Researcher: The target is a VapC family toxin from a Nostocaceae type II toxin-antitoxin system, and the design is a 78-residue minibinder.

Target: MAVYFLDSSALVKRYVAEIGSAWVVSLFDPTLKNHVFIAAITSVEITAAISRRFRGGSISSTDATTVYYQLRNDIQSEYQVLEITDSIINSGMALAEKYGLRGYDAVQYSCW

Starting design: SMEEIKEDFALFLLTKGEARDAVREEFGDEYRPAAFAFEADEDGNPSFVFHDDGPTYLVVPVDDVDGELEFTVEEETD

Predicted structure:
């Protein structure tokens, strides 16, 4: 049993078949009893990514609609959703102050 | 605990770009892993797990003498 954090670039592979999807899906095997956490904004990022694929013609409107329902159900039943709270922001500020981290990905809101 | 989860989440948010850059510095800018995730095992040890068609790589954040956060790239053998 492990704890996983997924951003939108990884999580989208659960809903749209592409390279890496099999590995991502395997993290959700119920016998593994993994806990999957996502940021609250990730739900918006997945929805936007699906919409781009539909508008680009790589998935149908029916498939896109199915994914939107599956995503909403999974958010309510399976994913642990973390809001960016003061404690997370303070921890992030302390880490950034302590270490010489690059600033372009210091917070997920800055777009990966 | 929830406190540990929040600390690990902050680490994930801040370091995912650095972890990806560490993999690219190790294997070249053209390296394109198929997927990755941040993992904290049952003992709370954090790592990024990079999946490729070939080997899986672990990228482990380590503290150094000057307090600068560094990353090591390890190949997971199996």
């Amino acid at each position: 049993m492990a704890v996983y954090f997924l951003d939108s670039s990884a999580l989208v592979k659960r809903y749209v078949a592409e390279i890496g999807s099999a590995w991502v899906v395997s993290l959700f095997d119920p016998t593994l009893k993994n806990h999957v956490f996502i940021a609250a904004i990730t739900s918006v990022e997945i929805t936007a990514a699906i919409s781009r694929r539909f508008r680009g013609g790589s998935i149908s409107s029916t498939d896109a609609t199915t994914v939107y329902y599956q995503l909403r159900n999974d958010i309510q039943s399976e994913y642990q959703v973390l809001e960016i709270t003061d404690s997370i922001i303070n921890s992030g500020m302390a880490l950034a102050e302590k270490y010489g981290l690059r600033g372009y990905d210091a917070v997920q809101y800055s777009c990966w | 605990s929830m406190e540990e989860i929040k600390e690990d989440f902050a680490l994930f948010l801040l370091t995912k770009g650095e972890a990806r850059d560490a993999v690219r510095e190790e294997f070249g800018d053209e390296y394109r892993p198929a997927a990755f995730a941040f993992e904290a095992d049952e003992d709370g040890n954090p790592s990024f797990v990079f999946h490729d068609d070939g080997p899986t790589y672990l990228v482990v954040p380590v503290d150094d003498v000057d307090g600068e956060l560094e990353f090591t790239v390890e190949e997971e053998t199996d």

How does the binder sit?

Modeller: Every structure and binding outcome here comes from computation, not measurement. The binder's first helix lays Ile5, Phe9 and Phe12 around target Phe5, rests Leu14 against target Leu95 and Leu101, and pairs Lys16 with target Asp7 in a salt bridge. In its first strand, Phe38 and Ala40 form backbone hydrogen bonds with target Phe5 and Val3. Binder Ala35, Ala37, Val49 and His51 surround target Trp23.

Researcher: Call the best design so far the template. What do the binder edits Gly17Glu, Phe36Pro and His51Arg do to it?

Modeller: Predicted affinity decreases sharply. Gly17 and Phe36 only graze the target, while His51 lies against target Trp23. The mutant has no reliable placement. Proline may disrupt the first strand, but the edits' effects cannot be separated.

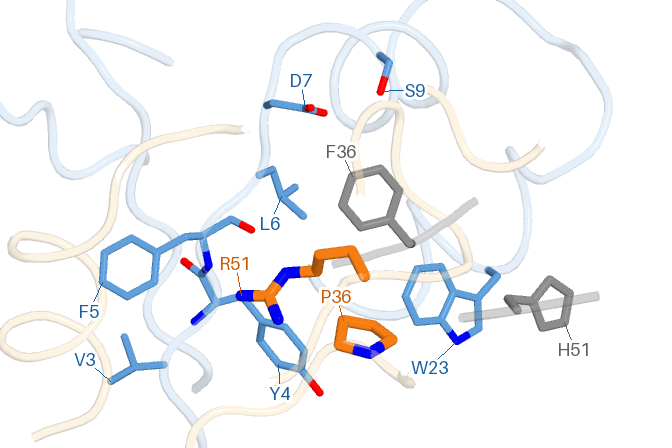
Phe36Pro and His51Arg overlaid on the template's pose near target Asp7, Ser9 and Trp23, with old side chains gray, new ones orange and target residues blue. These views use one predicted model apiece and draw its polar contacts as dashes; some don't hold up in repeat predictions, and the text doesn't count them.

Researcher: What about Leu13Arg, Arg20Glu and Phe38Leu?

Modeller: There is a large decrease in predicted affinity, and the pose becomes uncertain. In the template's helix, Leu13 brushes target Ile84 and Ile88, and Arg20 has no lasting contact. Charge near those isoleucines could hurt, as could removing the Phe38 ring from target Phe5.

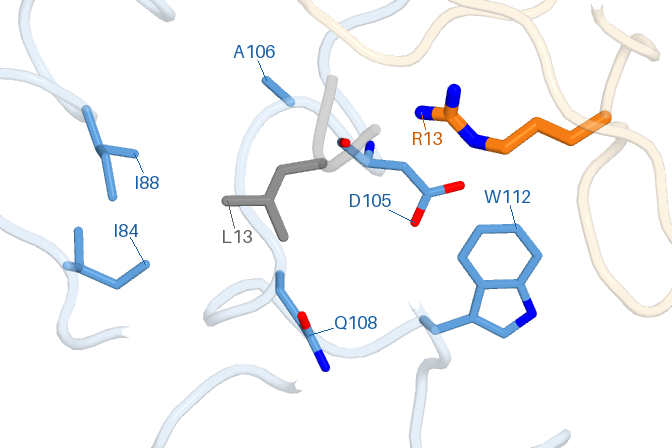
Leu13Arg overlaid on the template's pose near target Ile84, Ile88 and Asp105.

Researcher: And Ala40Tyr alone?

Modeller: Predicted affinity decreases. Ala40 pairs its backbone with target Val3. Tyrosine could make the same bond, so its bulk may be the trouble, though the mutant's contacts are unresolved.

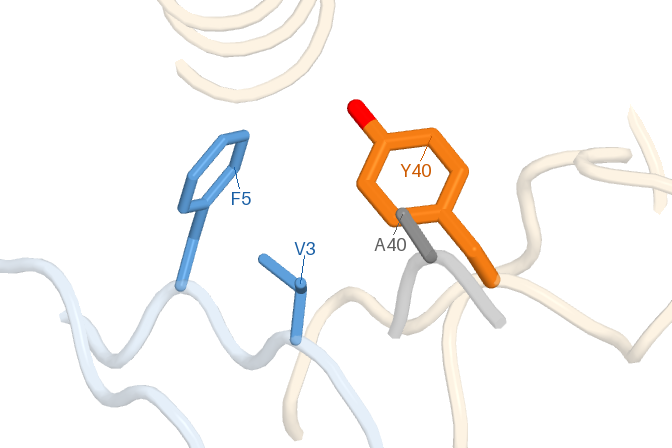
Ala40Tyr beside target Val3 and Phe5.

Researcher: How does Val49Ile fare, in the second strand?

Modeller: It decreases predicted affinity. Valine sits against target Trp23, whereas the mutant cannot be placed dependably. Perhaps this spot has little room for even one more carbon.

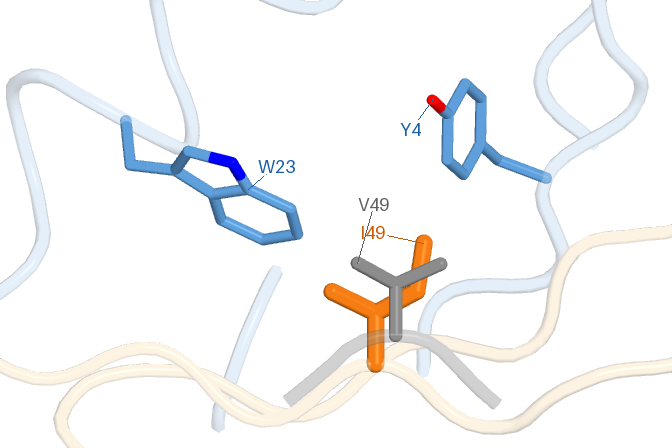
Val49Ile beside target Tyr4 and Trp23.

Researcher: What does Gly67Val do?

Modeller: Computed affinity decreases steeply. This loop glycine skims target Lys98 and Tyr99, and no clear pose emerges with valine. The loop may need backbone angles that a branched residue resists.

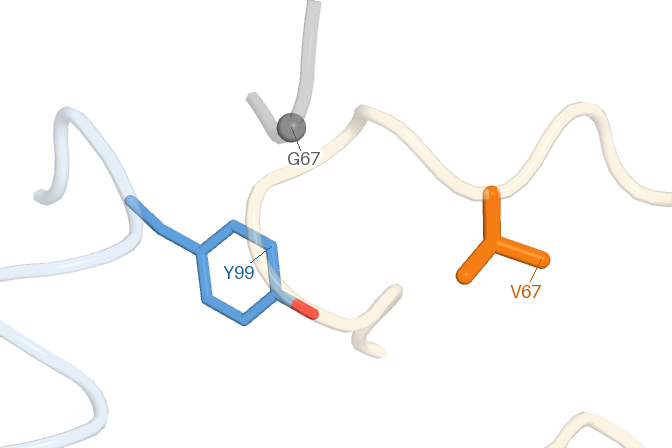
Gly67Val overlaid on the template's pose near target Tyr99.

Researcher: And Lys16Phe, Phe38Glu and Ala40Trp together?

Modeller: Predicted affinity decreases greatly, and the mutant's position is unclear. Phenylalanine cannot keep the salt bridge to target Asp7, glutamate offers charge to the nonpolar target Phe5, and tryptophan adds bulk near target Val3. Any of these could contribute.

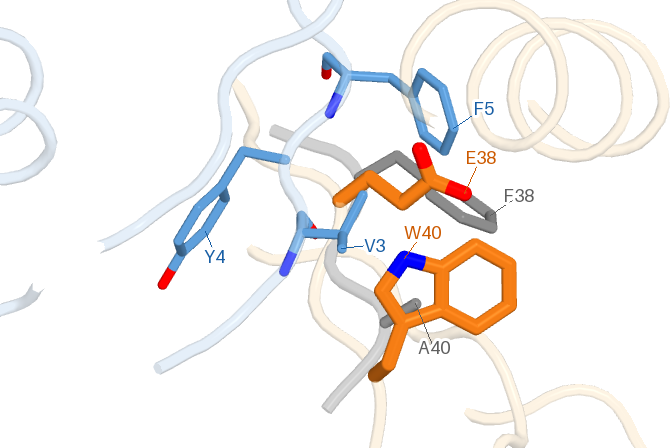
Phe38Glu and Ala40Trp overlaid on the template's pose along target Val3, Tyr4 and Phe5.

Researcher: What happens with Ile5Trp?

Modeller: Predicted affinity increases, and this mutant becomes the template. Early in the helix, isoleucine touches target Phe5 and Phe37, while tryptophan touches target Val3 and Phe37. Elsewhere, binder Leu13 gains target Ile84, binder Val23 and Pro33 gain target Trp112, and binder Phe12 loses target Asp7. The broad ring may suit this nonpolar patch, or help by shifting how the binder sits.

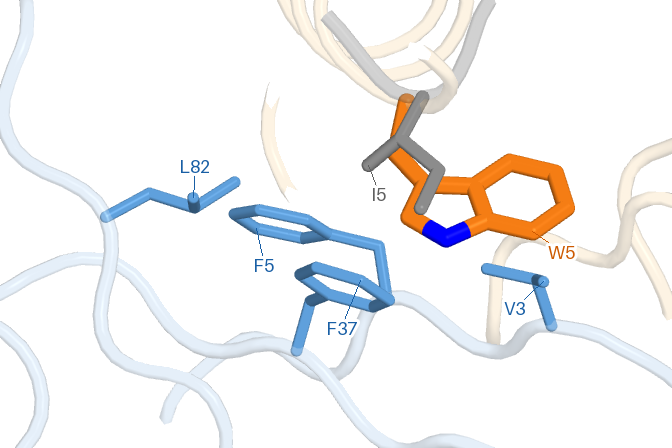
Ile5Trp among target Val3, Phe5, Phe37 and Leu82.

Researcher: How about Glu7Arg?

Modeller: A steep decrease in predicted affinity follows. This helix glutamate hardly reaches target Ser91 and Leu95, and the mutant lacks a trustworthy pose, so contacts do not explain the cost of reversing the charge.

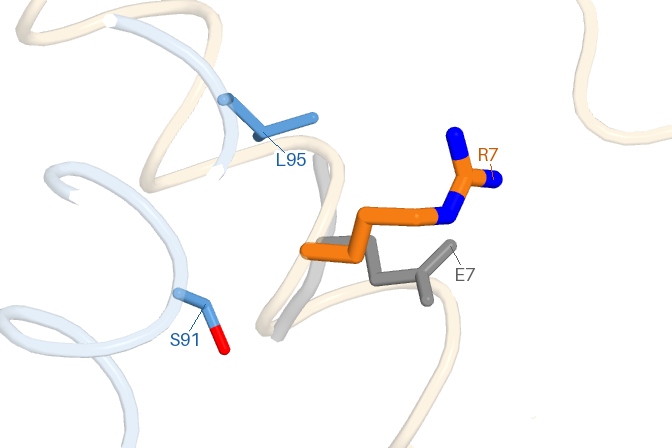
Glu7Arg near target Ser91 and Leu95.

Researcher: And Ala34Leu?

Modeller: Modelled affinity decreases sharply. This loop alanine touches target Ile19 and hydrogen-bonds through its backbone to target Lys13. Leucine's contacts are uncertain, but it may be too large for that close approach.

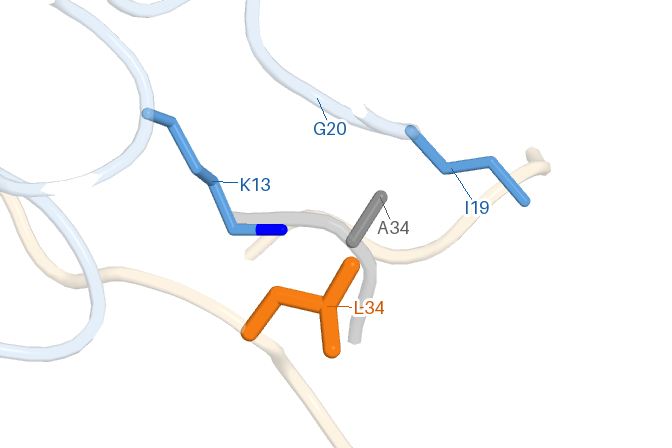
Ala34Leu overlaid on the template's pose near target Lys13, Ile19 and Gly20.

Researcher: What comes of Phe38Val?

Modeller: It greatly decreases predicted affinity and leaves the pose undetermined. Phe38 both pairs with the backbone of target Phe5 and lies against that residue. The ring probably matters, which also fits the mutants carrying leucine or glutamate here.

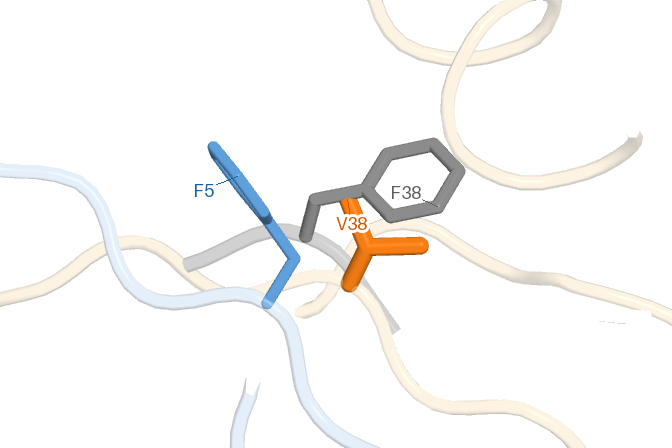
Phe38Val beside target Phe5.

Researcher: What about Lys6Arg, Arg32Lys and Glu39Asp?

Modeller: Predicted affinity decreases sharply, although every charge is preserved. In the template, Lys6 meets target Ser87 and Ile88, Arg32 grazes target Trp112, and Glu39 hydrogen-bonds to target Tyr4. The shorter aspartate might miss that bond, but with three edits and no reliable pose, the cause stays open.

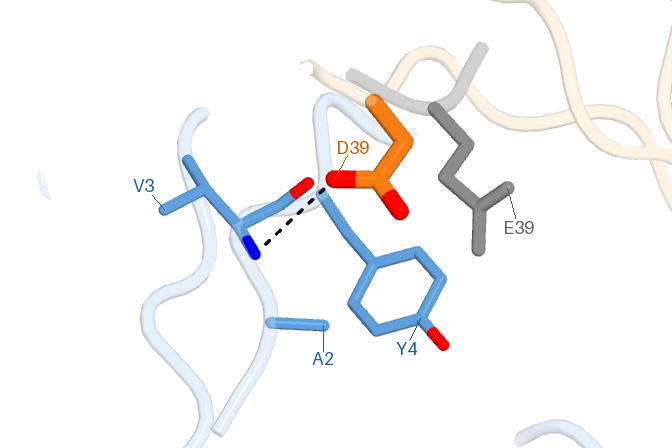
Glu39Asp near target Ala2, Val3 and Tyr4.

Researcher: And Gly17Ile?

Modeller: The decrease in predicted affinity is large. This helix glycine has no persistent target contact, and the mutant finds no convincing placement. There may be no room for a sizeable side chain, consistent with the earlier mutant containing Gly17Glu.

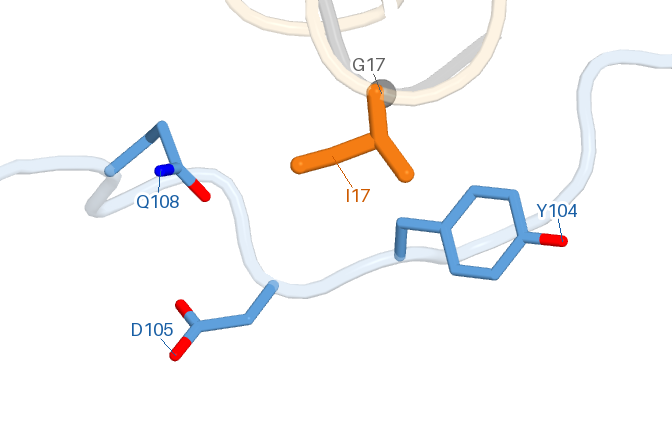
Gly17Ile near target Tyr104, Asp105 and Gln108.

Researcher: What does Asp63Ile do, in the fourth strand?

Modeller: Predicted affinity decreases. Both side chains rest against target Tyr99, so the contacts offer no explanation.

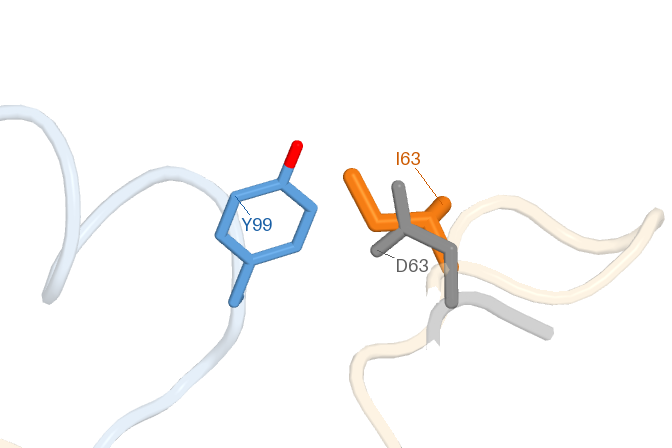
Asp63Ile beside target Tyr99.

Researcher: And Glu75Leu, in the sixth strand?

Modeller: Predicted affinity increases greatly, so Leu75 joins Trp5 in the template. Neither glutamate nor leucine keeps contact with the target. Elsewhere, binder Phe12 gains target Leu6 and Asp7, and binder Ala35 gains target Lys13. Binder Leu13, Thr15 and Val23 lose target Ile84, Leu101 and Trp112, respectively. The benefit seems indirect, perhaps through a steadier binder sheet.

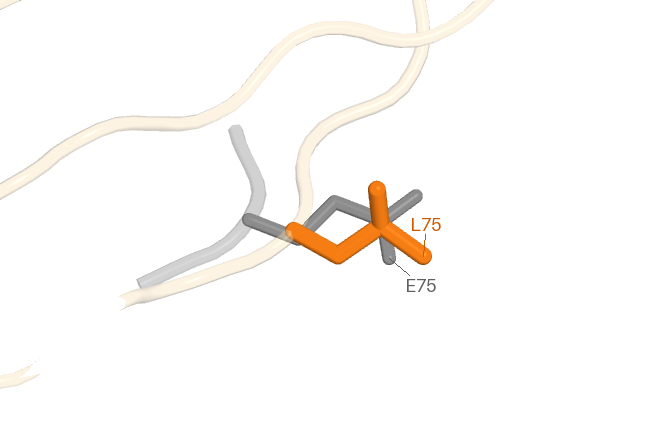
Glu75Leu, with no target residue close enough to draw.

Researcher: How do Glu7Asn, Leu13Val and Leu14Tyr fare?

Modeller: Together they decrease predicted affinity steeply, with no dependable pose. Glu7 is peripheral, but Leu13 now touches target Ala106 and Tyr109, and Leu14 nestles among target Gly92, Leu95, Leu101 and Gly103. Valine may underfill one site and tyrosine overfill the other, though neither edit is isolated.

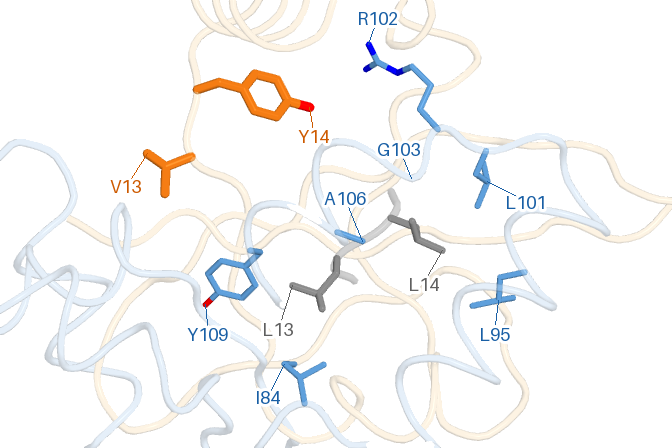
Leu14Tyr and Leu13Val overlaid on the template's pose near target Leu95, Leu101, Ala106 and Tyr109.

Researcher: What about Phe12Ile, Leu13Arg and Asp64Phe?

Modeller: Computed affinity decreases greatly, and the new contacts are unresolved. In the template, Phe12 spans target Phe5, Leu6 and Asp7, while Asp64 forms a salt bridge with target Lys98 and a hydrogen bond with target Tyr99. A phenylalanine side chain can make neither bond, and Arg13 would bring charge toward target Ala106 and Tyr109. Each edit may share the blame.

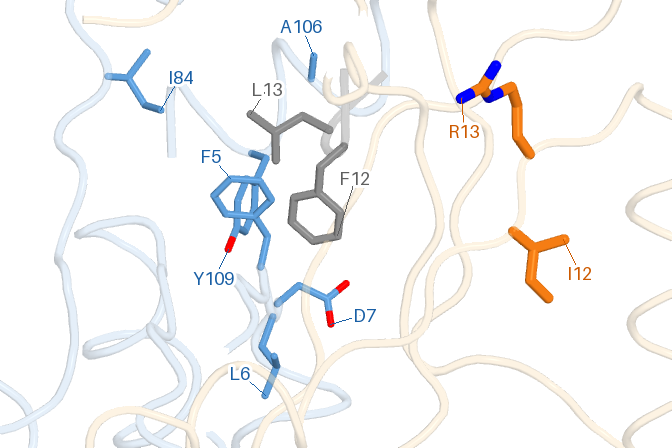
Leu13Arg and Phe12Ile overlaid on the template's pose near target Phe5, Leu6, Asp7 and Tyr109.

Researcher: And Trp5Ile, Asp8Asn and Pro46Leu?

Modeller: Predicted affinity increases, and all three edits are kept. The restored Ile5 touches target Phe5 as well as Val3 and Phe37. Asn8 lies against target Phe5 as aspartate does, and binder position 46 stays out of steady contact. Binder Val23 regains target Trp112, the backbone of binder Pro33 hydrogen-bonds to target Lys13, and binder Leu14 loses target Leu95. Removing charge beside a ring or proline from the second strand could help, but no single edit can take the credit.

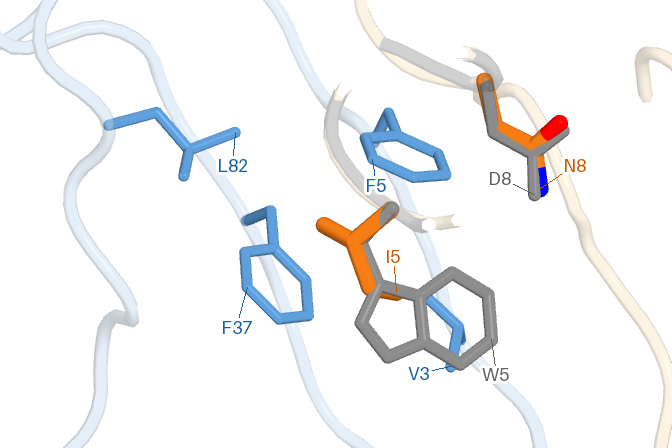
Trp5Ile and Asp8Asn near target Val3, Phe5, Phe37 and Leu82.

Researcher: Which design is best overall?

Modeller: That mutant, whose predicted affinity is far above the start's and whose interface is modelled with confidence. Its net edits are Asp8Asn, Pro46Leu and Glu75Leu.

Final design: SMEEIKENFALFLLTKGEARDAVREEFGDEYRPAAFAFEADEDGNLSFVFHDDGPTYLVVPVDDVDGELEFTVELETD

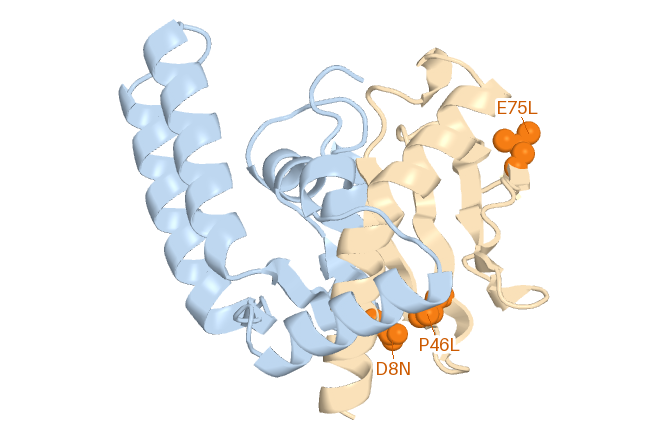
The final complex, with the target pale blue, the binder pale orange and the side chains that differ from the start as orange spheres.

Researcher: So what does this target want from a binder?

Modeller: The predictions favor a nonpolar helix face, with Ile5, Phe9 and Phe12 around target Phe5 and Leu14 against target Leu101. Tryptophan also suits binder position 5. Alongside, they favor a strand paired with target Val3 and Phe5, carrying an aromatic residue at 38 and a small one at 40. Binder Ala35, Ala37, Val49 and His51 enclose target Trp23, while binder Arg20, Val23, Arg24, Arg32 and Phe50 cover target Trp112. The polar anchors include binder Lys16 to target Asp7, binder Glu39 to target Tyr4, and binder Asp64 to target Lys98 and Tyr99.

They disfavor extra bulk at binder positions 17, 34, 40, 49 and 67, as well as arginine at 7, valine at 38 and isoleucine at 63. Overall, they favor preserving the close-fitting interface while also exploring positions outside it, as with leucine at 75.